# Mutational analysis of a minibinder against a Jeotgalicoccus DUF3298 protein

The starting design was an 80-residue minibinder directed at a DUF3298 domain-containing protein from Jeotgalicoccus. All structures and outcomes described here were computed, and none was measured in the laboratory.

Target sequence: MIFANGDKVITYQDDASVIKNIKAQYDQEALKVNNPYIGEVAFTKNTVSFYYDPVEVMENENTIEPANYIISIVEPMLDSVSEGK

Starting design: GEEVETRTRTRRYENYTFTKTITLVGDTLTVNITVTDEETGEEYVLLDSNGPPGPYDLDETLDAIVRLFRRRGIERLLRQ

The binder lay across two regions of the target. Its sheet and an adjoining loop met the segment from target A4 to V9: binder K20 formed a salt bridge with target D7, V31 and L47 packed nearby, and S49 and P55 hydrogen-bonded to the target backbone. Its first helix ran along target P54 to I64, with binder T61, A64, I65 and L68 against target M58, and R67 and R71 paired with target E59. Binder L46, L68, F69 and L77 surrounded target I64.

Each mutant was compared with the parent, the best design up to that point. All mutations were in the binder.

## E60D and I74P

E60, in the first helix, only grazed target K8 and V55, and I74, in the second, had no stable target contact. With both mutated, the modelled interface improved, and this mutant became the parent. D60 packed on target V55 and took over the salt bridge to target K8 from binder D57, although it lay near the like-charged target D7. P74 made no lasting contact. The shorter acid may have fitted better, but the two effects were not separated.

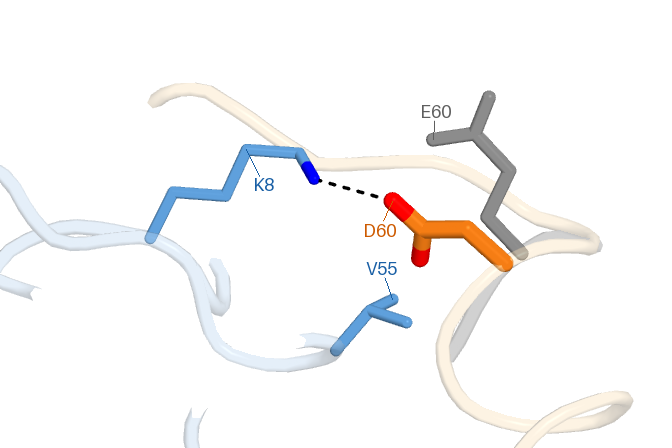
E60D beside target K8 and V55, with the old side chain in gray, the new one in orange and target residues in blue. Only one of the repeated predictions is pictured each time, with dashes for its possible hydrogen bonds; the text follows the consensus of the predictions, so the two can differ.

## D60Y

Tyrosine replaced the aspartate that paired with target K8 and rested on V55. The mutation was predicted to be deleterious. Y60 hydrogen-bonded to target D53 and packed on D53, P54 and V55, but the salt bridge was gone. A small acid apparently suited this site beside a lysine better than a neutral ring with broader contacts.

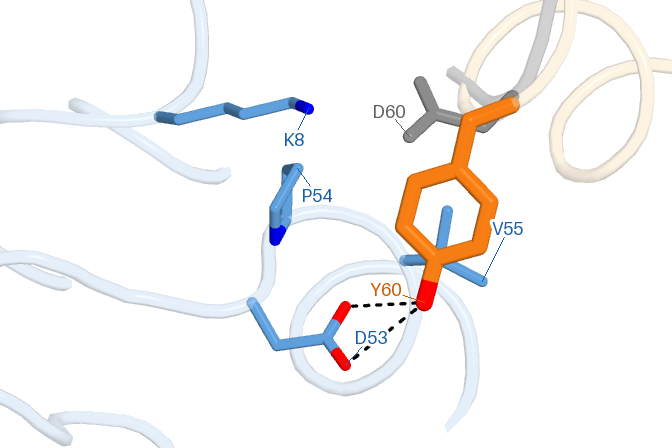
D60Y with target K8, D53, P54 and V55.

## G54D and R71Y

Loop residue G54 lightly touched target N5 and G6, while R71 bound target E59 through a salt bridge and hydrogen-bonded to its backbone and to N62. This mutant was far inferior by the score, and no reliable binding mode was predicted. Both mutations made the binder more negative against an acidic target, which could have contributed, but neither was tested alone.

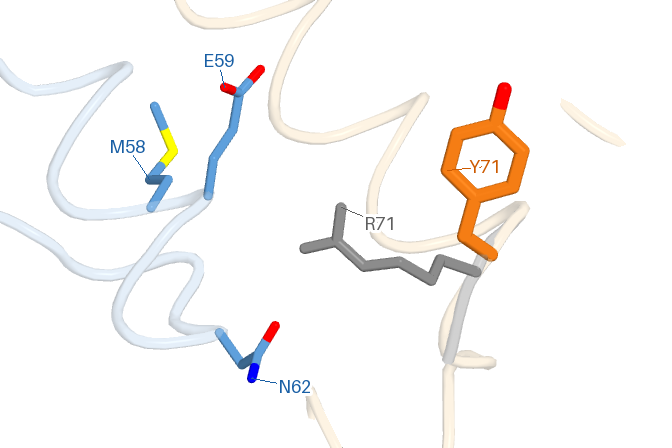
R71Y with target M58, E59 and N62.

## P55D and R67K

P55 packed on target K8 and V9 and shared a backbone hydrogen bond with D7, and R67 paired with target E59. The modelled interface deteriorated. D55 held no stable contact, whereas K67 kept its salt bridge, although binder R71 lost its own. Removing the rigid, nonpolar proline was the likelier cause, though this was not isolated.

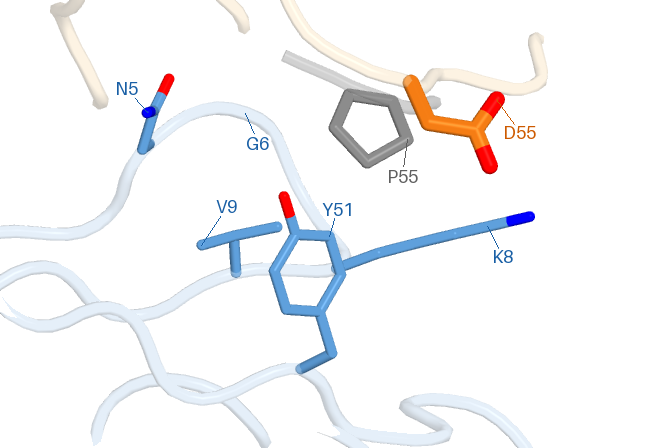
P55D with target N5, G6, K8, V9 and Y51.

## T61I and L68F

In the first helix, T61 lay against target P54 and M58, and L68 against M58 and N62. Enlarging both was predicted to be strongly deleterious. I61 retained only target P54, F68 kept the leucine's partners, and binder R71 lost its hydrogen bond to target N62. The extra bulk of either residue may have disturbed the seating of the helix on target M58.

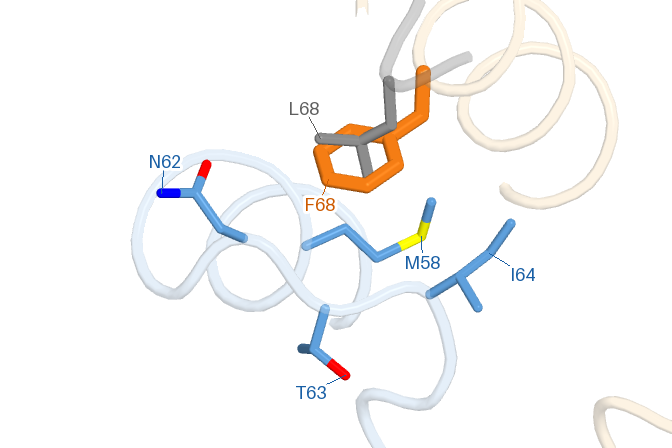
L68F with target M58, N62, T63 and I64.

## F18V

F18, in the second strand, had no persistent contact with the target. The valine mutant was superior by the score and was carried forward. V18 was no more involved in the interface, but binder A64 gained packing on target V55, D57 returned to target K8, and D60 lost its contacts. These shifts did not clearly explain the gain, which was presumably indirect.

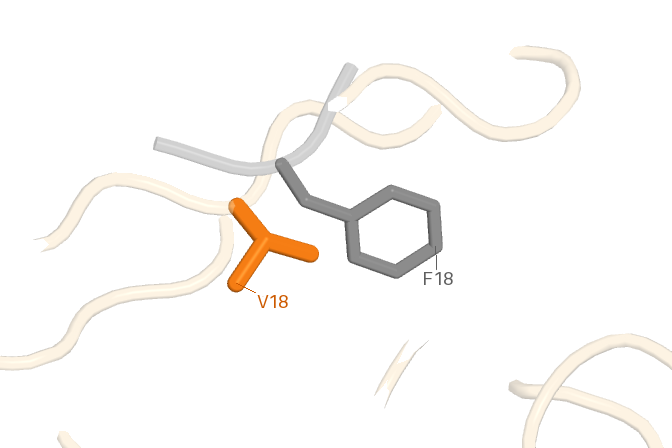
F18V, with no target residue near enough to be drawn.

## I22V and N50I

I22, in the second strand, made no stable target contact, and N50, in the fourth, brushed target A4. Together the mutations were predicted to be neutral, and the parent was retained. V22 stayed out of the interface, and I50 only skimmed target F3, A4 and N5, probably too lightly to matter. Binder D60 again displaced D57 at target K8.

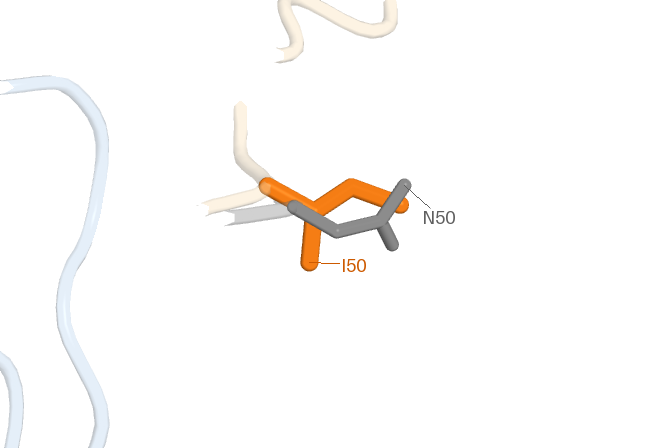
N50I, with no target residue near enough to be drawn.

## L46V and I65Q

L46, in the fourth strand, packed on target I64 and E65, and I65, in the first helix, also met target I64. The modelled interface deteriorated sharply. Both new residues still touched target I64, but V46 no longer reached E65. A shorter side chain and a polar amide probably gave the target isoleucine a poorer hydrophobic surround, with the share of each unknown.

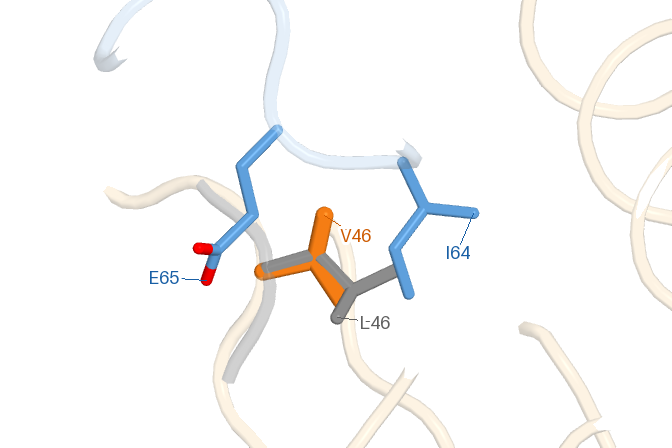
L46V with target I64 and E65.

## P52F and P55D

Of these loop prolines, P52 grazed target N5, and P55 engaged target D7, K8 and V9. Replacing both was predicted to be severely deleterious, and the mutant could not be placed on the target with confidence. The loop may have depended on its prolines for shape. P55D had now appeared in two inferior mutants, although always with another mutation.

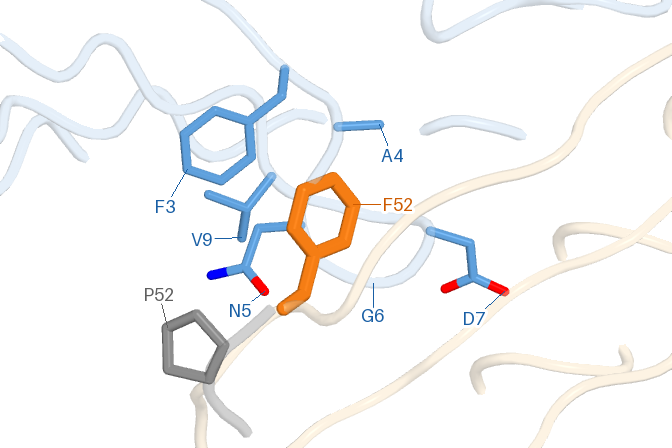
P52F, with the mutant laid onto the parent's pose, beside target F3, A4, N5, G6, D7 and V9.

## N50I and G54A

N50 had marginal contact with target A4, and G54 had no stable contact in this parent. The pair was predicted to be beneficial and gave the next parent. I50 remained marginal, and A54 lightly touched target N5 and V9. Binder P55 lost its contacts with target D7, K8 and V9, while D60 regained target K8 and V55.

Because N50I had been neutral alongside I22V, G54A was the more plausible contributor, though it was never tested alone. A methyl group could have restrained the loop without the charge introduced by the earlier aspartate.

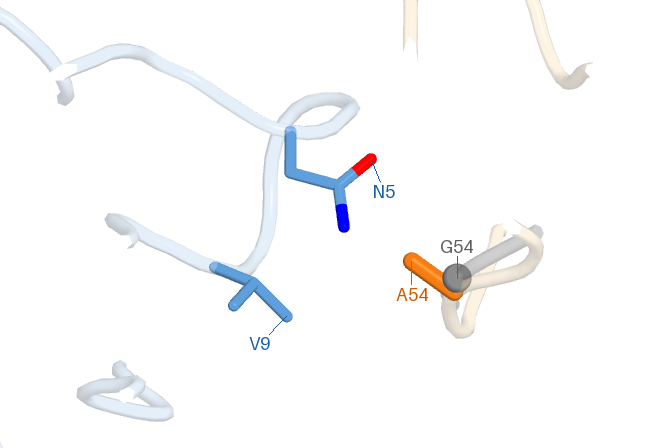
G54A with target N5 and V9.

## L46Y and R67G

L46 contacted target I64 and E65, and R67 formed a salt bridge with target E59. By the score, the mutant was much inferior. Y46 kept only target I64, G67 had no stable partner, and binder V31 lost its packing on target D7. Tyrosine may have fitted the leucine site poorly, while glycine removed a charge pair and could have loosened the helix.

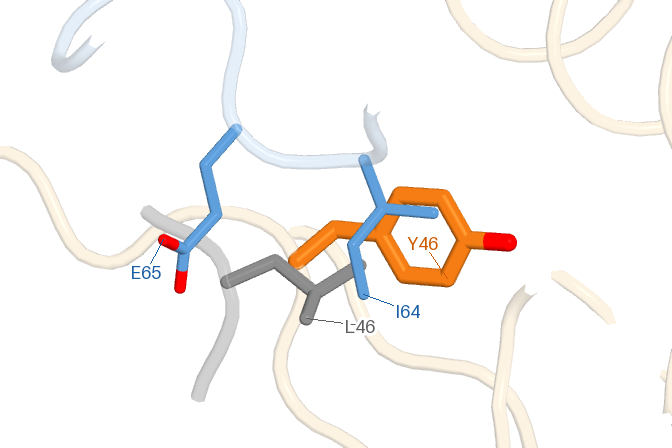
L46Y with target I64 and E65.

## R76E

R76, in the second helix, had no lasting target contact. Reversing its charge left the modelled interface essentially unchanged, and the mutation was not kept. E76 also made no stable contact, which probably explained the tolerance.

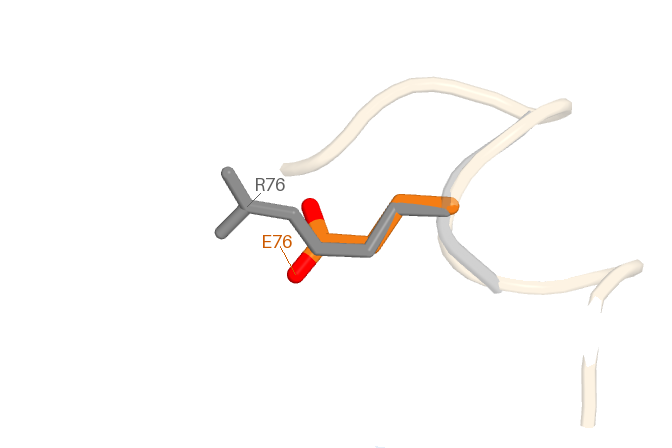
R76E, with no target residue near enough to be drawn.

## T10I and R76E

The same reversal was combined with a mutation of T10 in the first strand, another residue without a stable target partner. The combination was predicted to be neutral, so the parent stood. Neither new side chain engaged the target, and T10I evidently added little to R76E.

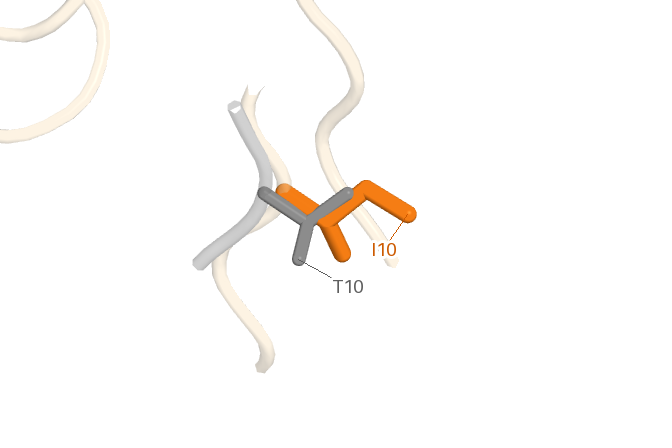
T10I, with no target residue near enough to be drawn.

## S49Q

S49, in the fourth strand, packed on target A4 and G6 and hydrogen-bonded to the G6 backbone. The modelled interface deteriorated markedly with glutamine. Q49 touched only target A4, and binder V31 and T61 both lost their contacts with target D7. The short hydroxyl side chain seemed to allow a close approach to the target loop that the longer amide prevented.

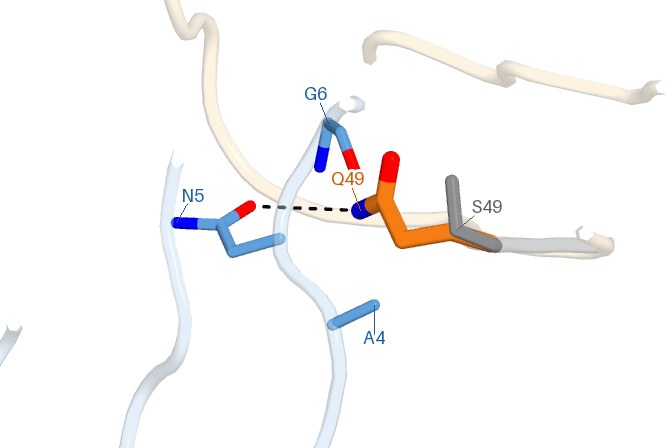
S49Q with target A4, N5 and G6.

## F69I

F69, in the first helix, made only slight contact with target I64 in this parent. Isoleucine was predicted to be deleterious. I69 had no stable target contact, but so small a loss hardly explained the result. The ring may also have supported the binder residues around target I64.

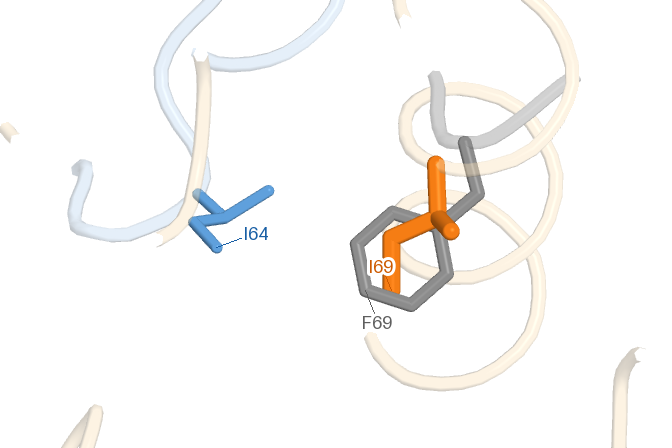
F69I with target I64.

## R71K

R71 was paired with target E59. The lysine mutant was comparable by the score and was not adopted. K71 merely grazed target E59 and N62, and binder R72 lost its packing on N62. This salt bridge therefore appeared dispensable, at least with the positive charge preserved and binder R67 still paired with target E59.

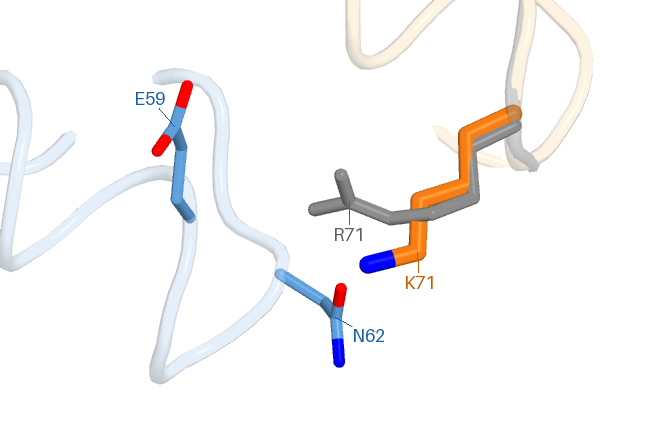
R71K with target E59 and N62.

## The final design and the preferences of the target

The best design carried F18V, N50I, G54A, E60D and I74P. It was far superior to the starting design by the score, and its interface was predicted with confidence.

Final design: GEEVETRTRTRRYENYTVTKTITLVGDTLTVNITVTDEETGEEYVLLDSIGPPAPYDLDDTLDAIVRLFRRRGPERLLRQ

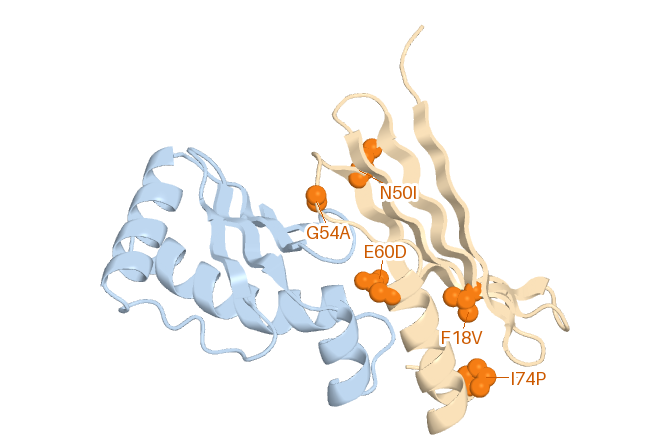
The final complex, with the target in pale blue, the binder in pale orange and the side chains that differ from the start as orange spheres.

At the target loop from A4 to K8, the predictions favored a close fit by small binder residues: serine at 49 against the G6 backbone, aspartate at 60 beside K8, and probably alanine at 54. Binder K20, V31 and L47 met target D7 but were never varied. Around target M58 and I64, the favored surface comprised binder T61 and the hydrophobic L46, A64, I65, L68 and F69. Target E59 was matched by basic residues at binder positions 67 and 71, with lysine tolerated at 71.

The predictions argued against glutamine at binder position 49, tyrosine at 60 and isoleucine at 69. Less certainly, since the mutations came in pairs, they also disfavored replacing the prolines at 52 and 55, adding acids to that loop, enlarging 61 or 68, resizing 46, making 65 polar, or removing the positive charge at 67 or 71.